# Side-chain changes in a minibinder against YgiN

The target was the quinol monooxygenase YgiN from Weissella soli. The site lay mainly on helices, where nonpolar side chains and glycines sat beside acidic residues.

Target sequence: MSSIMYLIETTVKEENKAAALELIDRLVESTKKEAGAVDYHWSINGDKINIIEHYADNVATKLHLDGFAVNFGEDFSNLFDVHSCTVYGDPNAEVKEILDGFGAVYMTTVNGFVNSK

Starting minibinder, 63 residues: QKKKLIEELKKAGDNLEALKKIAKKIKNKFYRFMILVIIERAIEEGTDSSARIRRLISIAINQ

Binder helix 3 supplied most of the starting interface, laying F30, F33, M34, V37, I38 and R41 against target L65, F68, A69, V70, G73, I98 and F102. From helix 4, R52 reached the backbone of target V70, while R55 and L56 met target E74.

All structures and effects on binding were computational calls from a prediction model, not measurements. Each step was made on, and compared with, the best design so far, called the parent sequence.

## Step 1: I38M/R52V

With I38M/R52V, computed binding went down, and the parent sequence stayed. Binder I38 had rested against target V70, and R52 had hydrogen-bonded to that residue's backbone. The variant could not be placed reliably, so there were no new contacts to show which change was responsible.

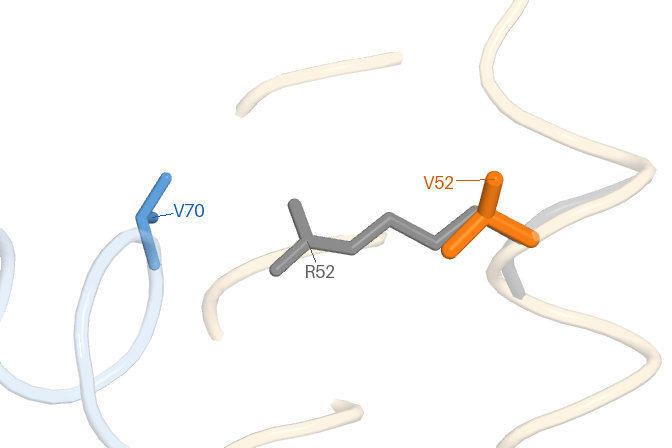
R52V near target V70, with the variant overlaid on the parent pose (old side chain gray, new one orange, target residues blue). These views use one predicted model apiece and draw its polar contacts as dashes; a bond that most other predictions lack is treated as absent in the text.

## Step 2: F30L/R52H

F30L/R52H decreased predicted affinity and was dropped. Binder F30 had lain against target F68 and F102, and the variant had no dependable pose. Leucine may have matched these aromatic neighbours less well than a ring did, although the shorter histidine could also have lost the hydrogen bond to target V70.

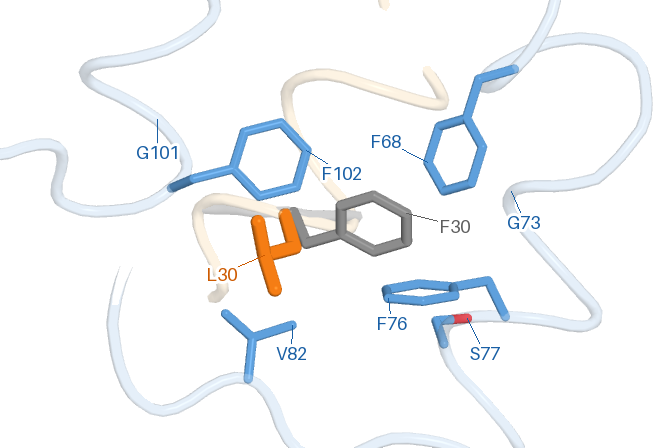
F30L overlaid on the parent pose, among target residues including F68, F76, V82 and F102.

## Step 3: M34I/R55H

Computed binding fell after M34I/R55H, so neither change was kept. Binder M34 had covered target A69 and G73, and R55 had formed a salt bridge with target E74. The variant's placement was uncertain. Branched isoleucine might fit that shallow surface poorly, and mostly neutral histidine would be a weak partner for glutamate.

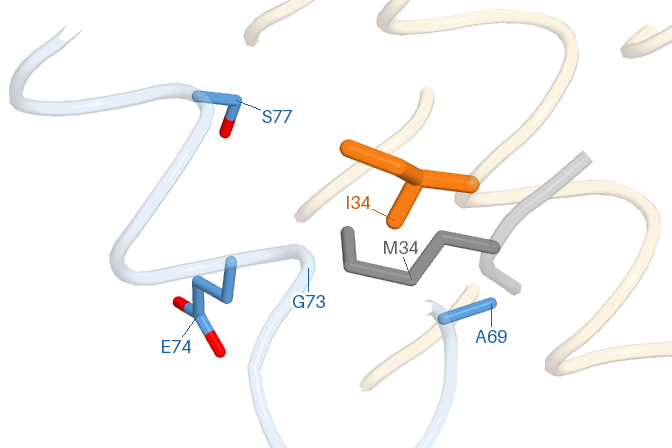
M34I beside target A69, G73, E74 and S77.

## Step 4: R41Y/I59K

R41Y/I59K increased predicted affinity and became the parent sequence. On helix 3, tyrosine kept the contact that arginine had made with target V70. On helix 4, I59 had only grazed target E74, whereas lysine formed a salt bridge with it and a hydrogen bond to target N78. Either these polar contacts or a broad ring over the valine could explain the gain.

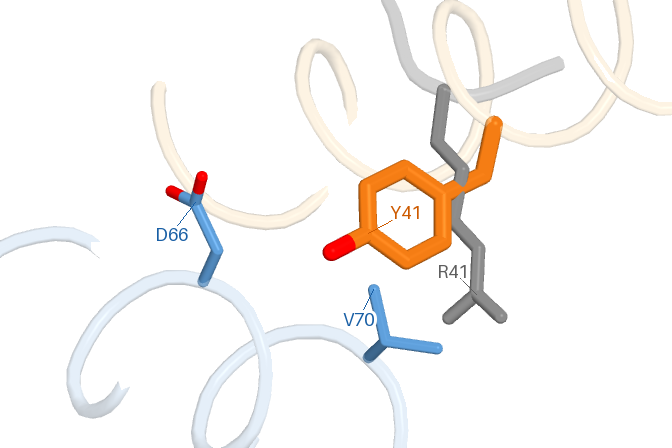
R41Y next to target D66 and V70.

## Step 5: L56A/K59R

Predicted affinity decreased sharply with L56A/K59R, and the pair was discarded. Binder L56 had leaned on target E74 while K59 engaged E74 and N78, and no reliable pose remained. Since arginine preserved the charge, the likelier causes were its different shape or the loss of leucine's bulk.

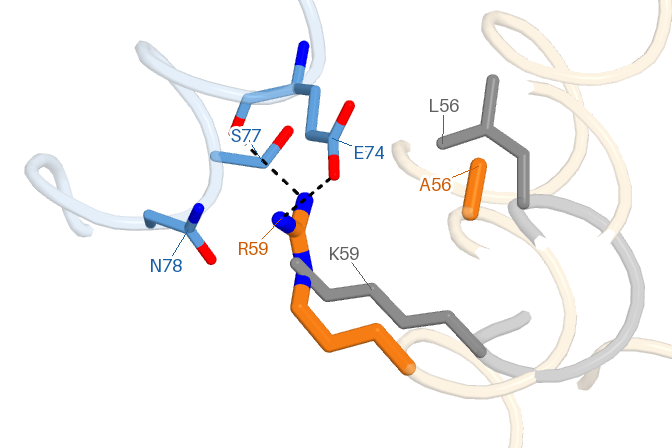
L56A and K59R with target E74, S77 and N78.

## Step 6: V37T/R55Y

V37T/R55Y sent computed binding far down and was not retained. Binder V37 had touched target D66 and V70, and R55 had paired with target E74. The variant found no convincing position. It put a hydroxyl into the nonpolar face of helix 3 and removed a positive charge from helix 4, either of which could have been costly.

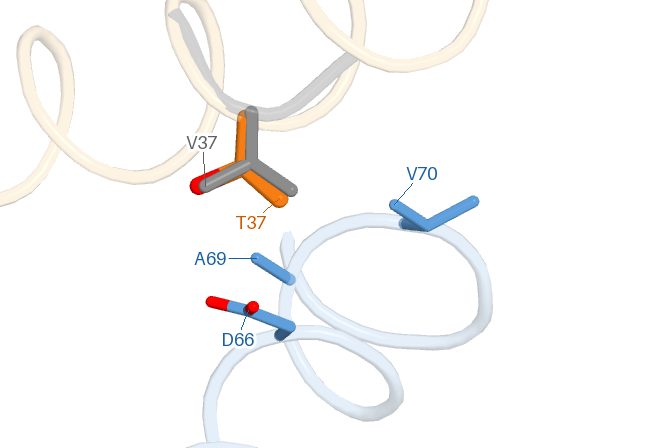
V37T superimposed on the parent pose, near target D66, A69 and V70.

## Step 7: F33V/K59N

F33V/K59N lowered predicted affinity, leaving the parent sequence in place. Binder F33 had contacted target L65, A69 and I98, while the smaller valine met I98, G101 and F102. Its neighbours shifted too: binder F30 traded target F68 and G73 for F76, and binder Y31 lost its hydrogen bond to target S77. N59 hardly reached target E74, so the loss of lysine's polar contacts may have contributed, but it could not be separated from the repacking.

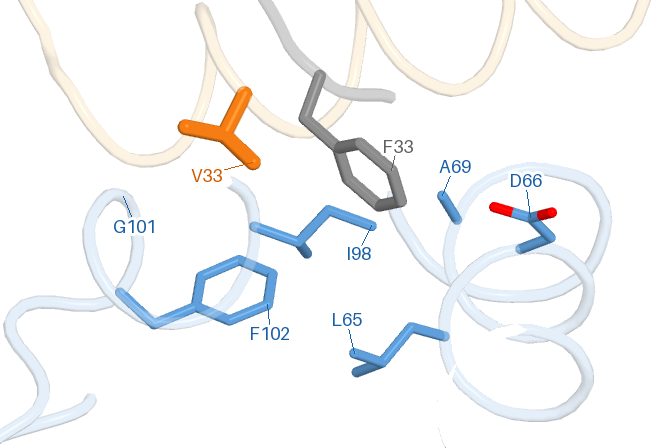
F33V among target L65, A69, I98, G101 and F102.

## Step 8: F30M

On its own, F30M brought computed binding down and was set aside. Phenylalanine had contacted target F68, G73 and F102. Methionine kept F102 and otherwise met S77, while binder V37 came away from target V70. This suggested that the aromatic patch preferred a flat ring to a flexible nonpolar chain, consistent with step 2.

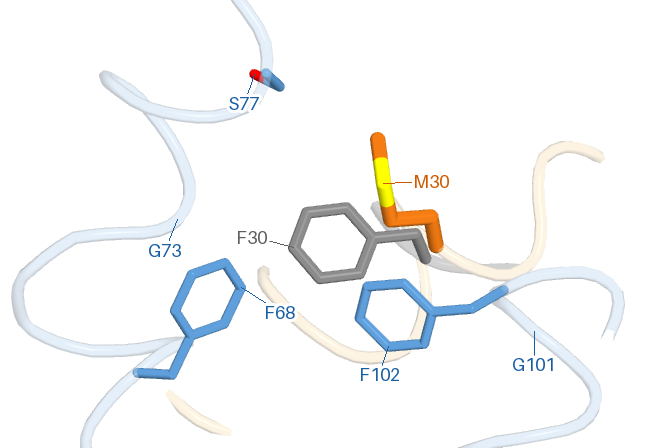
F30M with target F68, G73, S77, G101 and F102.

## Step 9: Y31L/F33T

Computed binding went up greatly with Y31L/F33T, and both changes were carried forward. Leucine gave up tyrosine's hydrogen bond to target S77 and only brushed that residue. Threonine left target L65 and A69, settled against I98, G101 and F102, and hydrogen-bonded to the G101 backbone. Binder F30, V37 and I38 gained target F76, I98 and A69, respectively.

Valine had produced similar repacking in step 7, so threonine's hydroxyl, suited to the accessible backbone of a glycine, was a plausible advantage. However, those variants also differed at binder positions 31 and 59, so T33 could not take sole credit.

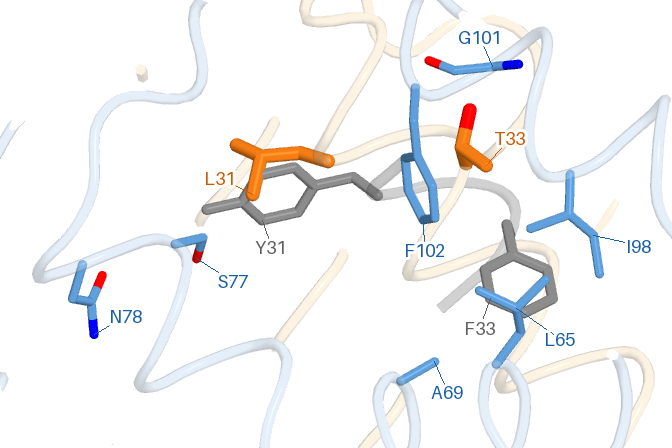
Y31L and F33T amid target residues including A69, S77, I98, G101 and F102.

## Step 10: S49L

S49L raised predicted affinity and joined the parent sequence. Neither serine nor leucine at this binder loop position touched the target consistently. The gain belonged to this one change, but the contacts did not explain it.

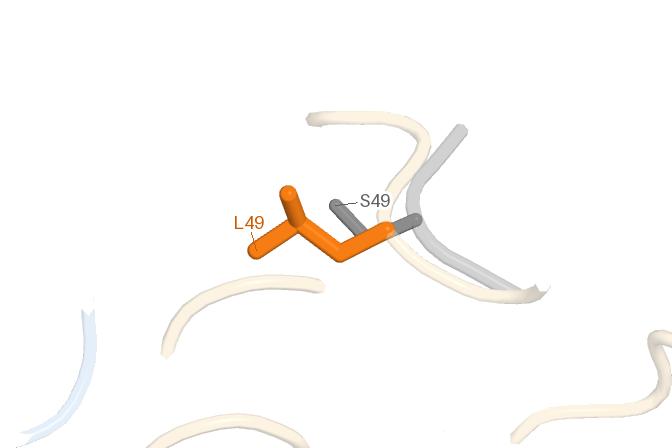
S49L, with no target residue near enough to draw.

## Step 11: K29S/R52L

Predicted affinity increased with K29S/R52L, which became the parent sequence. On helix 3, K29 had skimmed target D100 and G101, whereas the short serine hydrogen-bonded to the G101 backbone as binder T33 lost its own bond there. On helix 4, L52 lay against target E74 in place of arginine's hydrogen bond to V70, and binder L49 now reached V70. The gain may have come from a better-placed hydroxyl, added nonpolar packing, or both.

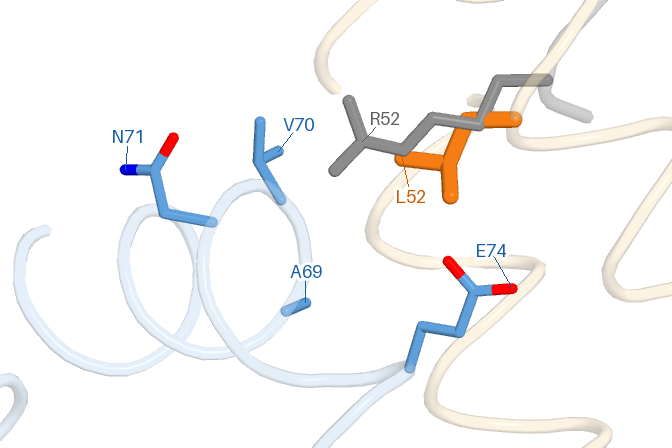
R52L beside target A69, V70, N71 and E74.

## Step 12: I38V/A60G

I38V/A60G left computed binding about level and was not adopted. Valine kept isoleucine's contacts with target A69 and V70, suggesting that a slightly smaller branched side chain sufficed. Position 60, on helix 4, had no lasting target contact in either form. Binder K59 exchanged its salt bridge with target E74 for contacts with S77 and N78.

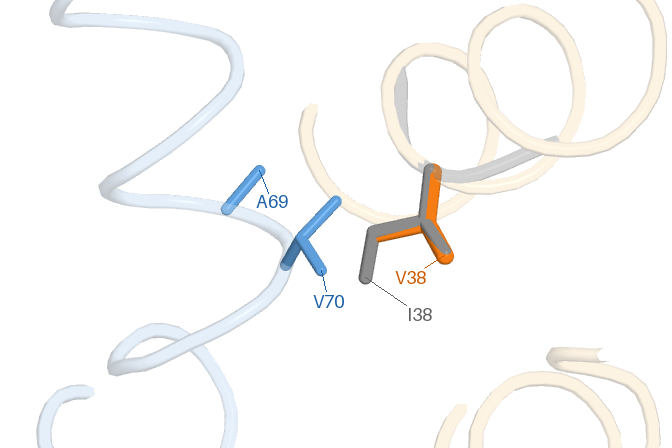
I38V against target A69 and V70.

## Step 13: M34Q

M34Q caused a large decrease in predicted affinity and was rejected. Methionine had lain over target A69 and G73, while glutamine met F68, A69 and F102. The side chains are similar in length, so the likely penalty was a polar amide in nonpolar surroundings. Further along helix 3, binder E44 gained a salt bridge with target K62 but also approached the like-charged D66.

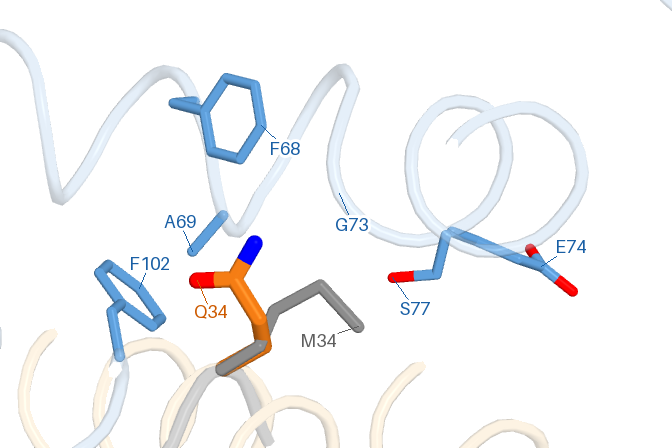
M34Q among target residues including F68, A69, G73 and F102.

## Step 14: Q1S/I6K

Predicted affinity was essentially unchanged by Q1S/I6K, and the parent sequence stood. Position 1 lay at the binder's N-terminus and position 6 in helix 1. Neither engaged the target before or after, which fitted the flat result.

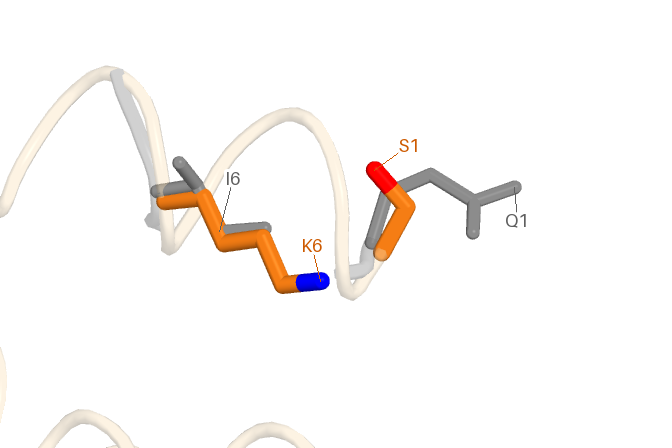
Q1S and I6K, with no target residue within drawing distance.

## Step 15: M34N/V37K

With M34N/V37K, computed binding dropped steeply, and neither change was kept. Binder M34 had covered target A69 and G73, and V37 had sat against target A69 and I98. No trustworthy pose emerged. An amide and a charge probably suited this nonpolar surface poorly, in line with steps 6 and 13, though their separate effects were unknown.

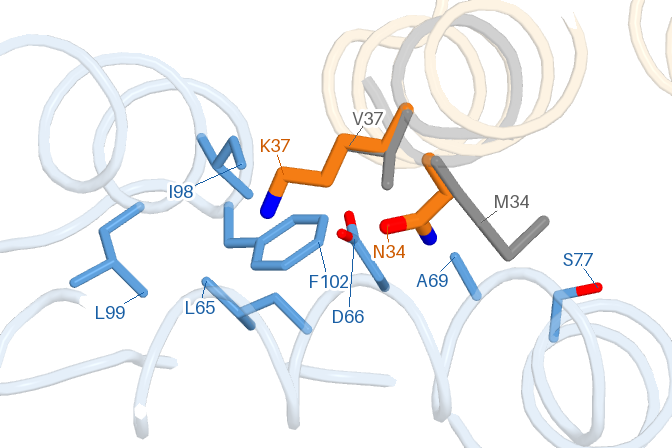
M34N and V37K overlaid on the parent pose, near target residues including L65, D66, A69, I98 and F102.

## Step 16: L31F/E44D

L31F/E44D made little difference to computed binding and was not carried forward. Both changes lay on helix 3. Phenylalanine made fuller contact with target S77, and the shorter aspartate no longer held a negative charge near target E94. Meanwhile, binder F30 lost target V82. These effects may have been minor or may have cancelled.

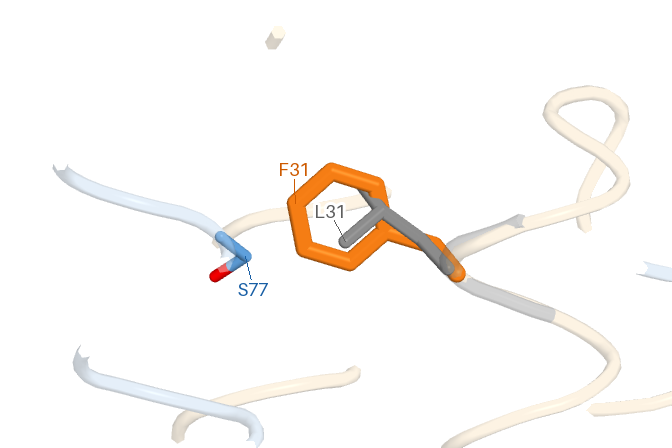
L31F next to target S77.

## Step 17: I6K

Predicted affinity held about steady with I6K alone, so the parent sequence remained. As in step 14, this helix 1 position stayed off the interface. Binder K59 swapped its salt bridge with target E74 for hydrogen bonds to S77 and N78, suggesting that it had comparable alternative partners.

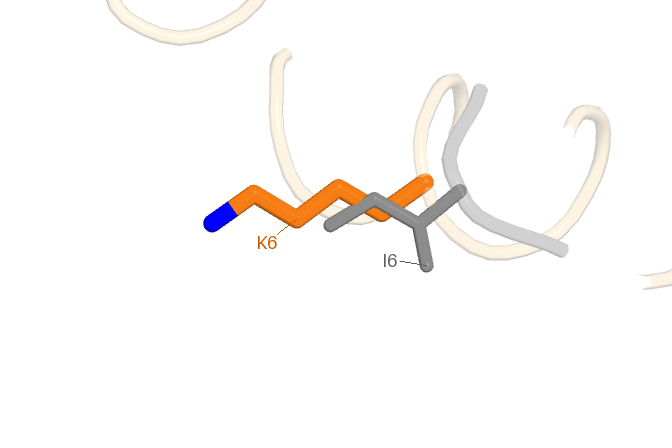
I6K, with no target residue close enough to show.

## The resulting design

The best design came from step 11. It carried K29S/Y31L/F33T/R41Y/S49L/R52L/I59K, and its computed binding was far above that of the start, with a confidently predicted interface.

Final sequence: QKKKLIEELKKAGDNLEALKKIAKKIKNSFLRTMILVIIEYAIEEGTDLSALIRRLISKAINQ

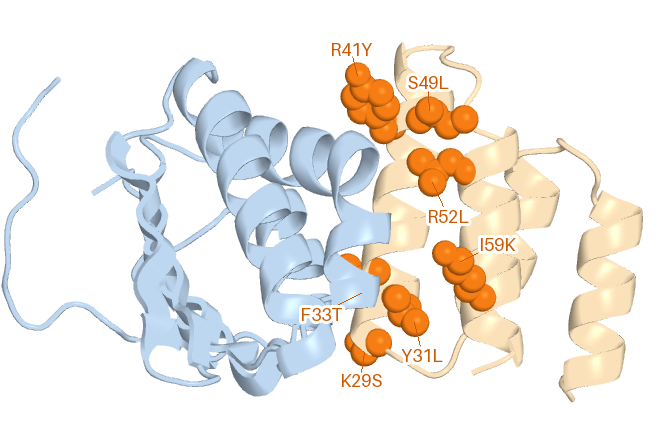
The whole final complex, with the target pale blue, the binder pale orange and side chains that differ from the start as orange spheres.

## What the predictions favored

Binder helix 3 carried the core of the interface. The clearest preferences, each tested by a single change, were an aromatic ring at position 30, against target F76, V82 and F102, and nonpolar methionine at 34, over target A69 and G73. Paired changes supported valine at 37, isoleucine or valine at 38, and tyrosine at 41. They also favored small hydroxyl-bearing residues at 29 and 33, beside the backbone of target G101.

Leucine was favored at loop position 49, which ended up against target V70. On helix 4, the preferred arrangement surrounded target E74, with L52 and L56 providing packing and R55 and K59 providing positive charge, although none of these was tested alone.

The predictions argued most strongly against polar residues at binder position 34 and, from paired changes only, against polar or charged residues at 37. Removing the ring at 30 was also unfavorable, as were pairs that shrank L56 or replaced R55 or K59. The changes tried away from the interface, at 1, 6 and 60, brought no computed benefit.